An arginine on a strand near the start of the target chain is the most distinctive feature of this site: a positive charge with a leucine and a proline right beside it. What should a binder place against it? Keep that question in mind as you work through the rounds, and guess each answer before reading on.

The target is an IclR family transcriptional regulator from Vibrio, one of a family of bacterial proteins that bind DNA and control genes. The binder is a 68-residue minibinder. Structures and outcomes alike are computer estimates, the outcomes judged from the predicted interface; none of it has been measured.

Target sequence: MRSQVGDRLPLAATGVGKALMLDMPKMEWQRLISNQTILDVEQMMNRMDQYAKGGYSFDLEDNDDLVRCVAVPIRNKNGNIIAAISVTSIKDYMDDQRMKELIPIIQSYSEEISKQLN

Starting binder: PSIYLIEATIDDDEENFTVYRIVSEDDDDLTFEPGDEIPPEIREILERLLRRARRDDEPLIITLVIVN

Co-folded model of the target and the binder:
Amino acid sequence: MRSQVGDRLPLAATGVGKALMLDMPKMEWQRLISNQTILDVEQMMNRMDQYAKGGYSFDLEDNDDLVRCVAVPIRNKNGNIIAAISVTSIKDYMDDQRMKELIPIIQSYSEEISKQLN
Amino acid sequence: PSIYLIEATIDDDEENFTVYRIVSEDDDDLTFEPGDEIPPEIREILERLLRRARRDDEPLIITLVIVN
């Protein structure tokens, strides 16, 4: 679960990666998702639509079968994504209801971070 | 421009922060290298989120990726 030096995190298979992708054109979503052979392209494209509308993303064991993540983009004053932040735990602690509850909490902290990043 | 990942973890009530600089060799993946020190203002926000989000003794990771 913890990252290591030299690790690779695929954008389309991680919560923070998908949060960084939210404003990309759908052709870019498809390209990035298709490069991840472990992902169902049609299913993930549908999820990306939901995430973009809601301003969040989930990792539902996409890359690690015991890991779940709630992520949100951090936007500057112009609305551009300049960062992403996530909360990750093992799925025993991270049920669906908790993931939904975390969205507005993380979004509140993303606003504080945005002020520090300018 | 530099891309940074900051991981904030808590284990047995010890809060730990590790900073990585992200070097993307492909536009599809994020690769990690050792990074600079975390700005204190950012660390304080992450500490509050970590404590606000954590339940019981769960392993929890907060990841912040910054794109310049």

The arginine is target Arg8. In the starting model, binder Glu25, Asp26 and Asp29 all form salt bridges with it, while Asp27 and Asp28 reach target Arg31. The binder's first helix lies against target Tyr109, Glu112 and Ile113. Its last strand pairs, backbone to backbone, with the target strand running from Ile82 to Thr88. Between helix and strand, binder Glu58 meets target Arg98. This design is the first parent.

## Round 1: D28H, L46F, V65F

Asp28, in an acidic loop, has a salt bridge to target Arg31, a hydrogen bond to Asn35, contact with Leu32 and a backbone pairing with Leu11. Leu46, on the helix, grazes Ile85 and Ile113. Val65, on the last strand, touches Val16 and pairs with Ala84.

Would swapping the parent for this triple variant improve our hit against the target?

Prediction: No, it's a lateral change. The parent stays.

His28 gives up all of Asp28's contacts and only brushes Arg8. Phe46 sits much as Leu46 did. Phe65 keeps the Ala84 pairing and reaches Leu9 and Leu20. Perhaps the larger nonpolar surface at 65 offsets the lost charge pairing at 28, but the three substitutions are not separated.

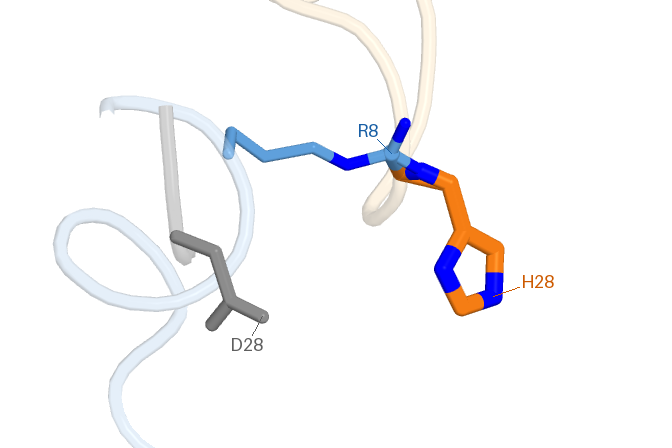
Close-up of D28H near target Arg8, with the old side chain in gray, the new one in orange and the target in blue, the old binder being laid onto the new pose. In every panel, a dashed line is a polar contact in that particular model; the discussion ignores those that don't recur across predictions.

## Round 2: L30M, L64K, V65P

Leu30 pairs with the backbone of target Leu9 and touches Leu9 and Leu11. Leu64 rests on Ile113. Val65 touches Val16 and pairs with Ala84.

In which direction does this set push binding?

Prediction: Downward. The parent stays.

Met30 keeps the Leu9 pairing and leans on Leu11 and Gly17. Lys64 and Pro65 have no steady contact with the target, and the Ala84 pairing is gone. A likely reason is that proline has no backbone N-H to offer a pairing strand, though lysine's charge in a nonpolar spot could also contribute.

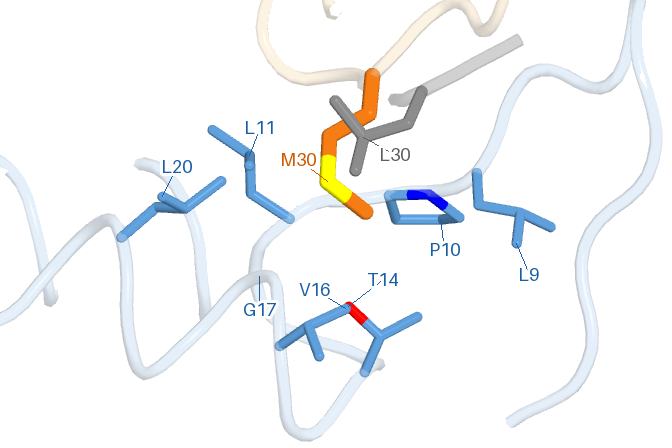
Close-up of L30M among target residues Leu9, Leu11 and Gly17.

## Round 3: E41Q, L49F, I62L

Glu41 lies against target Gln116. Leu49, at the centre of the helix contact, touches Ile85, Val87 and Tyr109. Ile62, on the last strand, touches Ile85.

What happens to affinity for the target when these three are introduced into the binder?

Prediction: Affinity holds steady. The parent is unchanged.

Gln41 stays on Gln116. Phe49 keeps its old partners and adds Ile106, while Leu62 moves from Ile85 to Val87. Elsewhere, Asp26 loses its salt bridge with Arg8, and Ile45 and Arg48 lose Tyr109. The added aromatic bulk may simply be paid for by these neighbours.

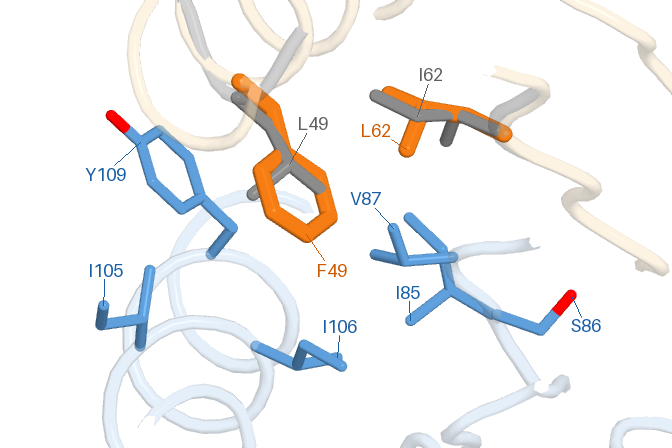
Close-up of L49F and I62L beside target Ile85, Val87, Ile106 and Tyr109.

## Round 4: E7R, D28E, E58Q

Glu7's side chain hydrogen-bonds to target Ser3, both backbone and side chain. Asp28 has the contacts described in Round 1. Glu58 has a salt bridge to Arg98, a hydrogen bond to Ser89 and contact with Tyr93.

Would swapping the parent for this variant improve our hit?

Prediction: No, another lateral change. The parent stays.

Arg7 finds no steady partner. Glu28 keeps the Leu11 pairing and the Asn35 hydrogen bond but loses Arg31. Gln58 stays on Tyr93 and trades its salt bridge for a hydrogen bond to Arg98. So many polar contacts vanish without a predicted penalty that they may contribute little, perhaps because they sit near water.

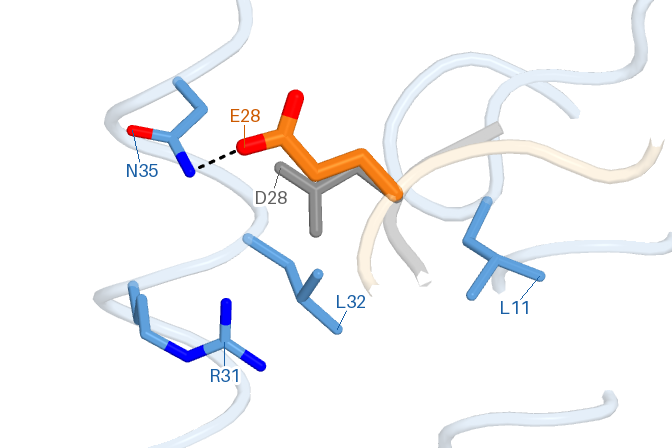
Close-up of D28E with target Leu11, Arg31, Leu32 and Asn35.

## Round 5: I38L, R52A, R55N

Ile38 has no steady contact with the target. Arg52 lies along Ile105 and Tyr109. Arg55 is a mixed case: it touches Arg98, a like charge, yet has a salt bridge with target Glu101.

In which direction does this combination push binding?

Prediction: Nowhere; it stays put, and so does the parent.

Leu38 is as idle as Ile38. Ala52 keeps Tyr109 but not Ile105, and Asn55 only skims Arg98. Removing Arg55 relieves a repulsion and forfeits an attraction, which may roughly cancel.

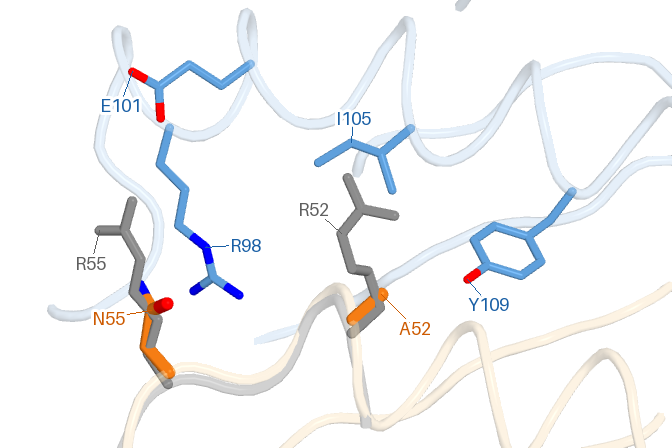
Close-up of R55N and R52A near target Arg98, Glu101, Ile105 and Tyr109.

## Round 6: I45V, L46K, E58Q

Ile45 touches target Tyr109, Glu112 and Ile113. Its neighbour Leu46 grazes Ile85 and Ile113. Glu58 holds Arg98, Ser89 and Tyr93.

What happens to affinity when these are introduced?

Prediction: Affinity falls, and by a large margin. The parent stays.

The modelled pose shifts. Val45 retains all three contacts and Gln58 still hydrogen-bonds to Arg98, but Lys46 has no steady contact. Asp26 loses Arg8, and Asp28 loses its pairing with Leu11. The likeliest suspect is lysine's charge beside nonpolar Ile85 and Ile113, although no variant tests it alone.

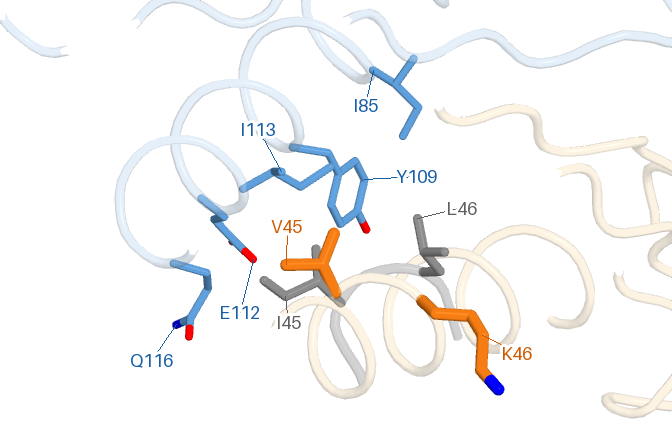
Close-up of I45V and L46K by target Ile85, Tyr109, Glu112 and Ile113.

## Round 7: T9K, I42V, L64F

Thr9 grazes target Arg2. Ile42, on the helix, touches Gln116. Leu64 rests on Ile113.

Would swapping the parent for this variant improve our hit?

Prediction: No, it's a sideways step. The parent stays.

Lys9 loses its faint contact, and Val42 turns up on Ile113 instead of Gln116. Phe64 spreads over Ile74, Ala83, Ile85, Ile113 and Leu117. Meanwhile Leu49 and Ile62 both lose Ile85, so the bulky ring may gain its contacts partly at its neighbours' expense.

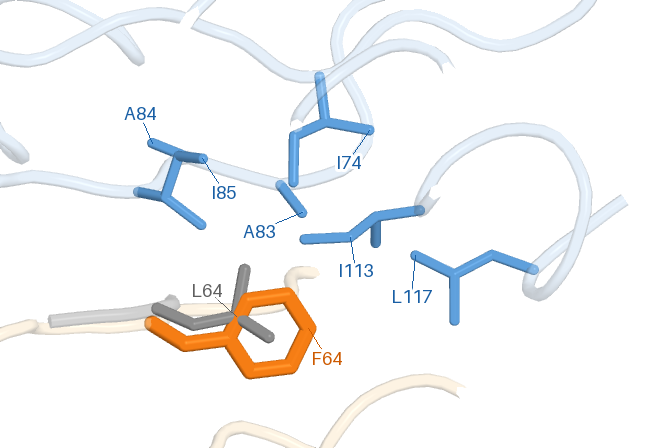
Close-up of L64F among target Ile74, Ala83, Ile85, Ile113 and Leu117.

## Round 8: L5R

Leu5, on the binder's first strand, only grazes target Leu9.

In which direction does L5R push binding?

Prediction: Nowhere. The parent is kept.

Arg5 grazes Leu9 just as lightly. Phe32 loses Ser3 and Glu58 loses its hydrogen bond to Ser89. A position with so little contact probably has little say, even when a nonpolar side chain becomes charged.

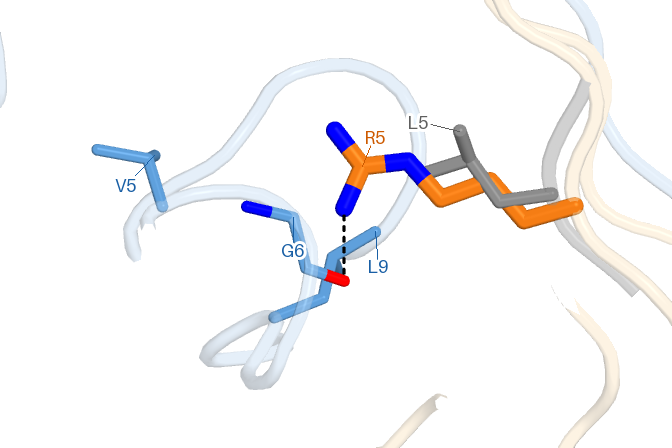
Close-up of L5R near target Val5, Gly6 and Leu9.

## Round 9: E58S

Here Glu58, with its salt bridge to target Arg98, is tested alone.

What happens to affinity when E58S is introduced?

Prediction: Affinity holds steady. The parent stays.

Ser58 still touches Tyr93, but it is too short to replace Glu58's bonds to Arg98 and Ser89. Binder Arg52 now sits near Arg98, like charge to like, while Ala53 gains Val87. The contacts alone don't explain why losing a salt bridge costs so little here.

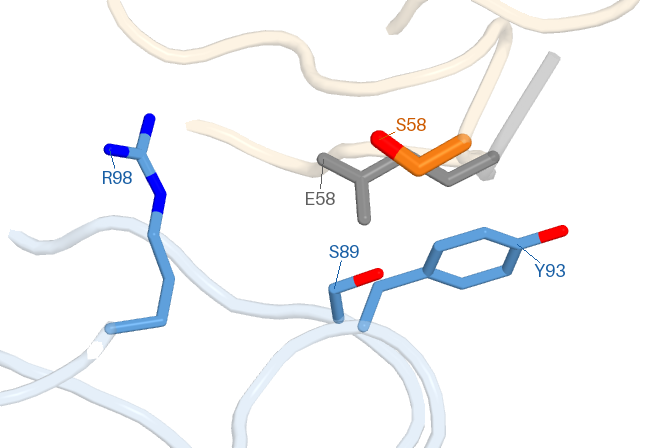
Close-up of E58S with target Ser89, Tyr93 and Arg98.

## Round 10: D29M

Asp29 sits on the binder strand facing target Arg8, touching it and forming a salt bridge.

Would swapping the parent for the D29M variant improve our hit?

Prediction: Yes, an improvement. D29M is carried forward into the new parent.

Met29 still lies against Arg8 and now also covers Leu9 and Pro10. Phe32 gains Val5 and Gly6. The cost includes Asp28's salt bridge with Arg31. The probable reason is that a long nonpolar side chain suits the leucine and proline beside the arginine better than a short charged one.

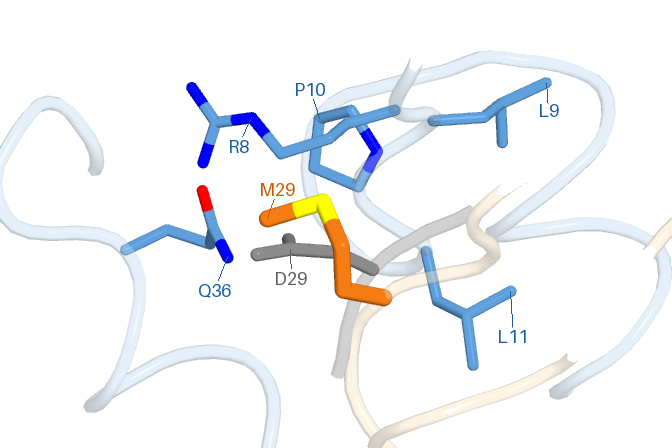
Close-up of D29M over target Arg8, Leu9 and Pro10.

## Round 11: V67I

Val67, near the binder's C-terminus, touches target Leu20 and Ile82 and pairs with Ile82's backbone.

In which direction does V67I push binding?

Prediction: Neither up nor down. The Round 10 parent stays.

Ile67 repeats every one of those contacts, while Thr63 loses Val16. The extra carbon evidently finds no new partner.

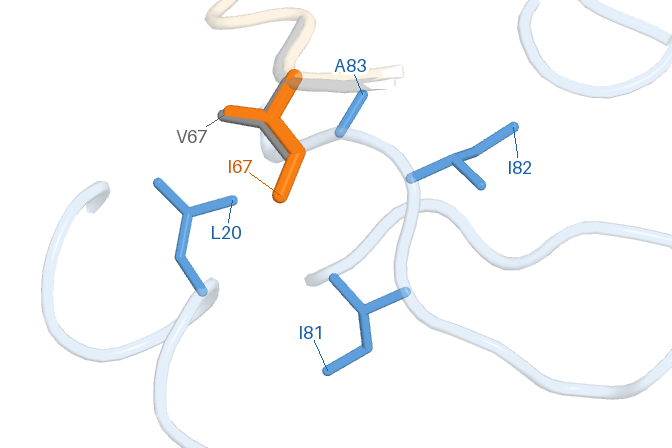
Close-up of V67I beside target Leu20 and Ile82.

## Round 12: I62V

Ile62, on the last strand, touches target Ile85.

What happens to affinity when I62V is introduced?

Prediction: Affinity holds steady. The parent stays.

Val62 keeps Ile85, and Phe32 loses Gly6. Both side chains are nonpolar and branched, so the small loss of size probably matters little.

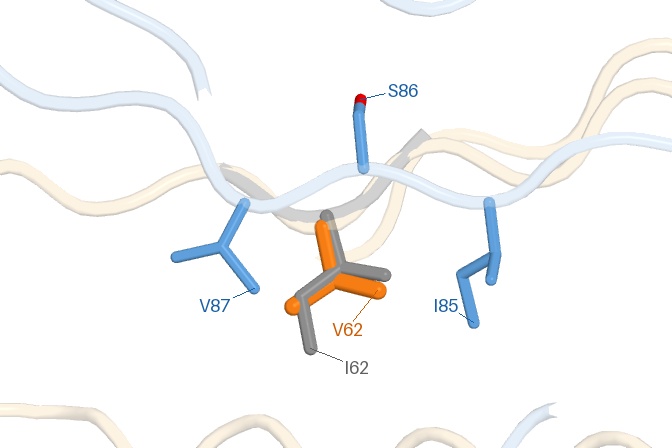
Close-up of I62V near target Ile85, Ser86 and Val87.

## Round 13: I45L

Ile45 touches target Tyr109, Glu112 and Ile113.

Would swapping the parent for the I45L variant improve our hit?

Prediction: No, it's a lateral change. The parent stays.

Leu45 keeps Glu112 and Ile113 but leaves Tyr109, and Arg48 loses its salt bridge with Glu112. Equal nonpolar bulk may be what keeps the result level.

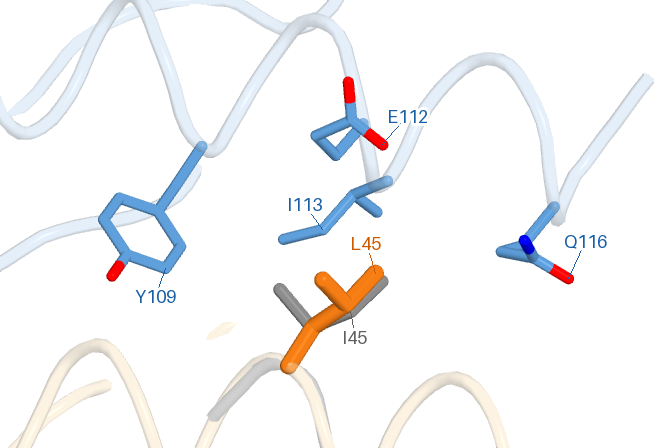
Close-up of I45L with target Tyr109, Glu112 and Ile113.

## Round 14: D28G, T31E, R55L

In the current parent, Asp28 pairs with target Leu11 and touches Asn35. Thr31 grazes Asp7 and Arg8. Arg55 touches Arg98 and has its salt bridge with Glu101.

In which direction does this set push binding?

Prediction: Upward. All three substitutions are carried forward.

Gly28 keeps the Leu11 pairing, and its backbone gains a hydrogen bond to Gln36, as does Asp27's. Glu31 settles against Arg8, and Leu55 stays on Arg98. Opposite charge at Arg8 is a plausible contributor, but the three arrive together and the credit cannot be divided.

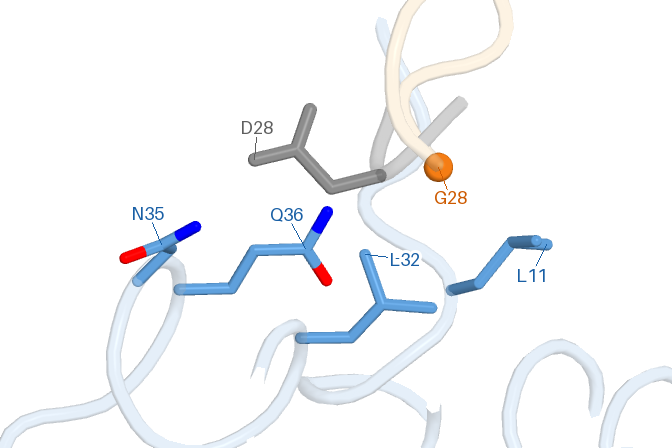
Close-up of D28G with target Leu11, Asn35 and Gln36.

## Round 15: I62V

Ile62 still touches target Ile85, so the Round 12 substitution is tried on the new parent.

What happens to affinity this time?

Prediction: Affinity holds steady again. The Round 14 parent stays.

Val62 keeps Ile85; Leu49 gains Val87 and Pro59 gains Ile90. As before, the two side chains are probably too alike to matter.

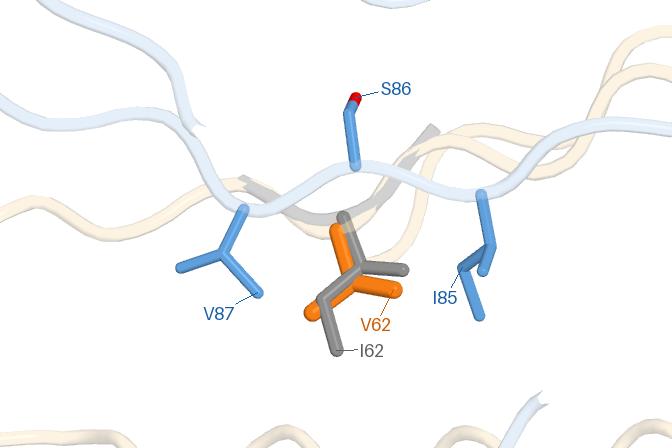
Close-up of I62V on the newer parent, near target Ile85, Ser86 and Val87.

## Round 16: V67I

Val67 still touches Leu20 and Ile82 and pairs with Ile82.

Would swapping the parent for the V67I variant improve our hit?

Prediction: No, a lateral change. The parent stays.

Ile67 reproduces the same contacts, so the added size again seems to go unused.

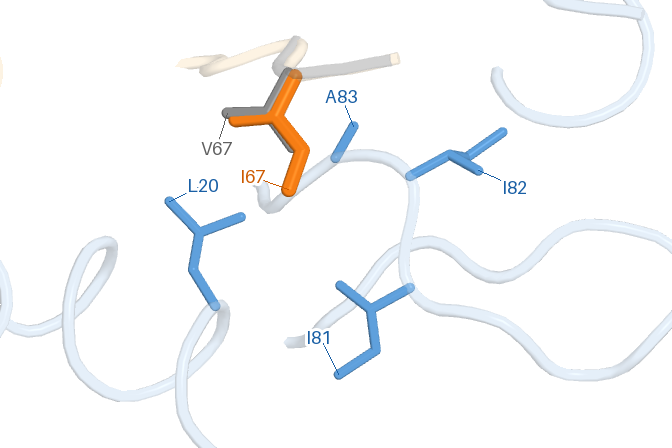
Close-up of V67I on the newer parent, beside target Leu20 and Ile82.

## The design that stands

The best design is the Round 14 parent, which carries D28G, D29M, T31E and R55L. It is predicted to be far better than the starting binder.

Final binder: PSIYLIEATIDDDEENFTVYRIVSEDDGMLEFEPGDEIPPEIREILERLLRRARLDDEPLIITLVIVN

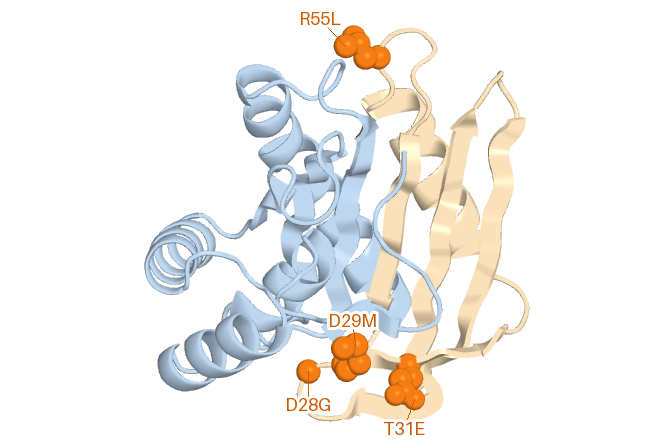
The whole final complex, target in pale blue and binder in pale orange, with the side chains that differ from the start shown as orange spheres.

## What this target wants from a binder

Around target Arg8, the predictions favor a long nonpolar side chain at binder position 29, the clearest single lesson here. Acidic Glu31 beside it belongs to a successful set, as do Gly28 and Leu55, but none of those three is proven alone. Asp27 keeps a salt bridge with Arg31 in the final model.

On the helix, positions 45 and 49 call for nonpolar bulk against Tyr109 and Ile113 or Ile85. Isoleucine and leucine look interchangeable at 45, and phenylalanine at 49 appears in a level set. Position 46 is best kept nonpolar: phenylalanine appears in a level set, lysine in the worst one.

On the last strand, keep the backbone free to pair and the side chains nonpolar. Positions 62 and 67 accept either valine or isoleucine with no predicted change. Avoid proline at 65 and lysine at 64, with the caution that they were tried only together, alongside L30M.

Finally, don't assume that every salt bridge pays. Glu58's bond to Arg98 can be lost with no predicted cost, and replacing Asp29's with nonpolar contact is predicted to help.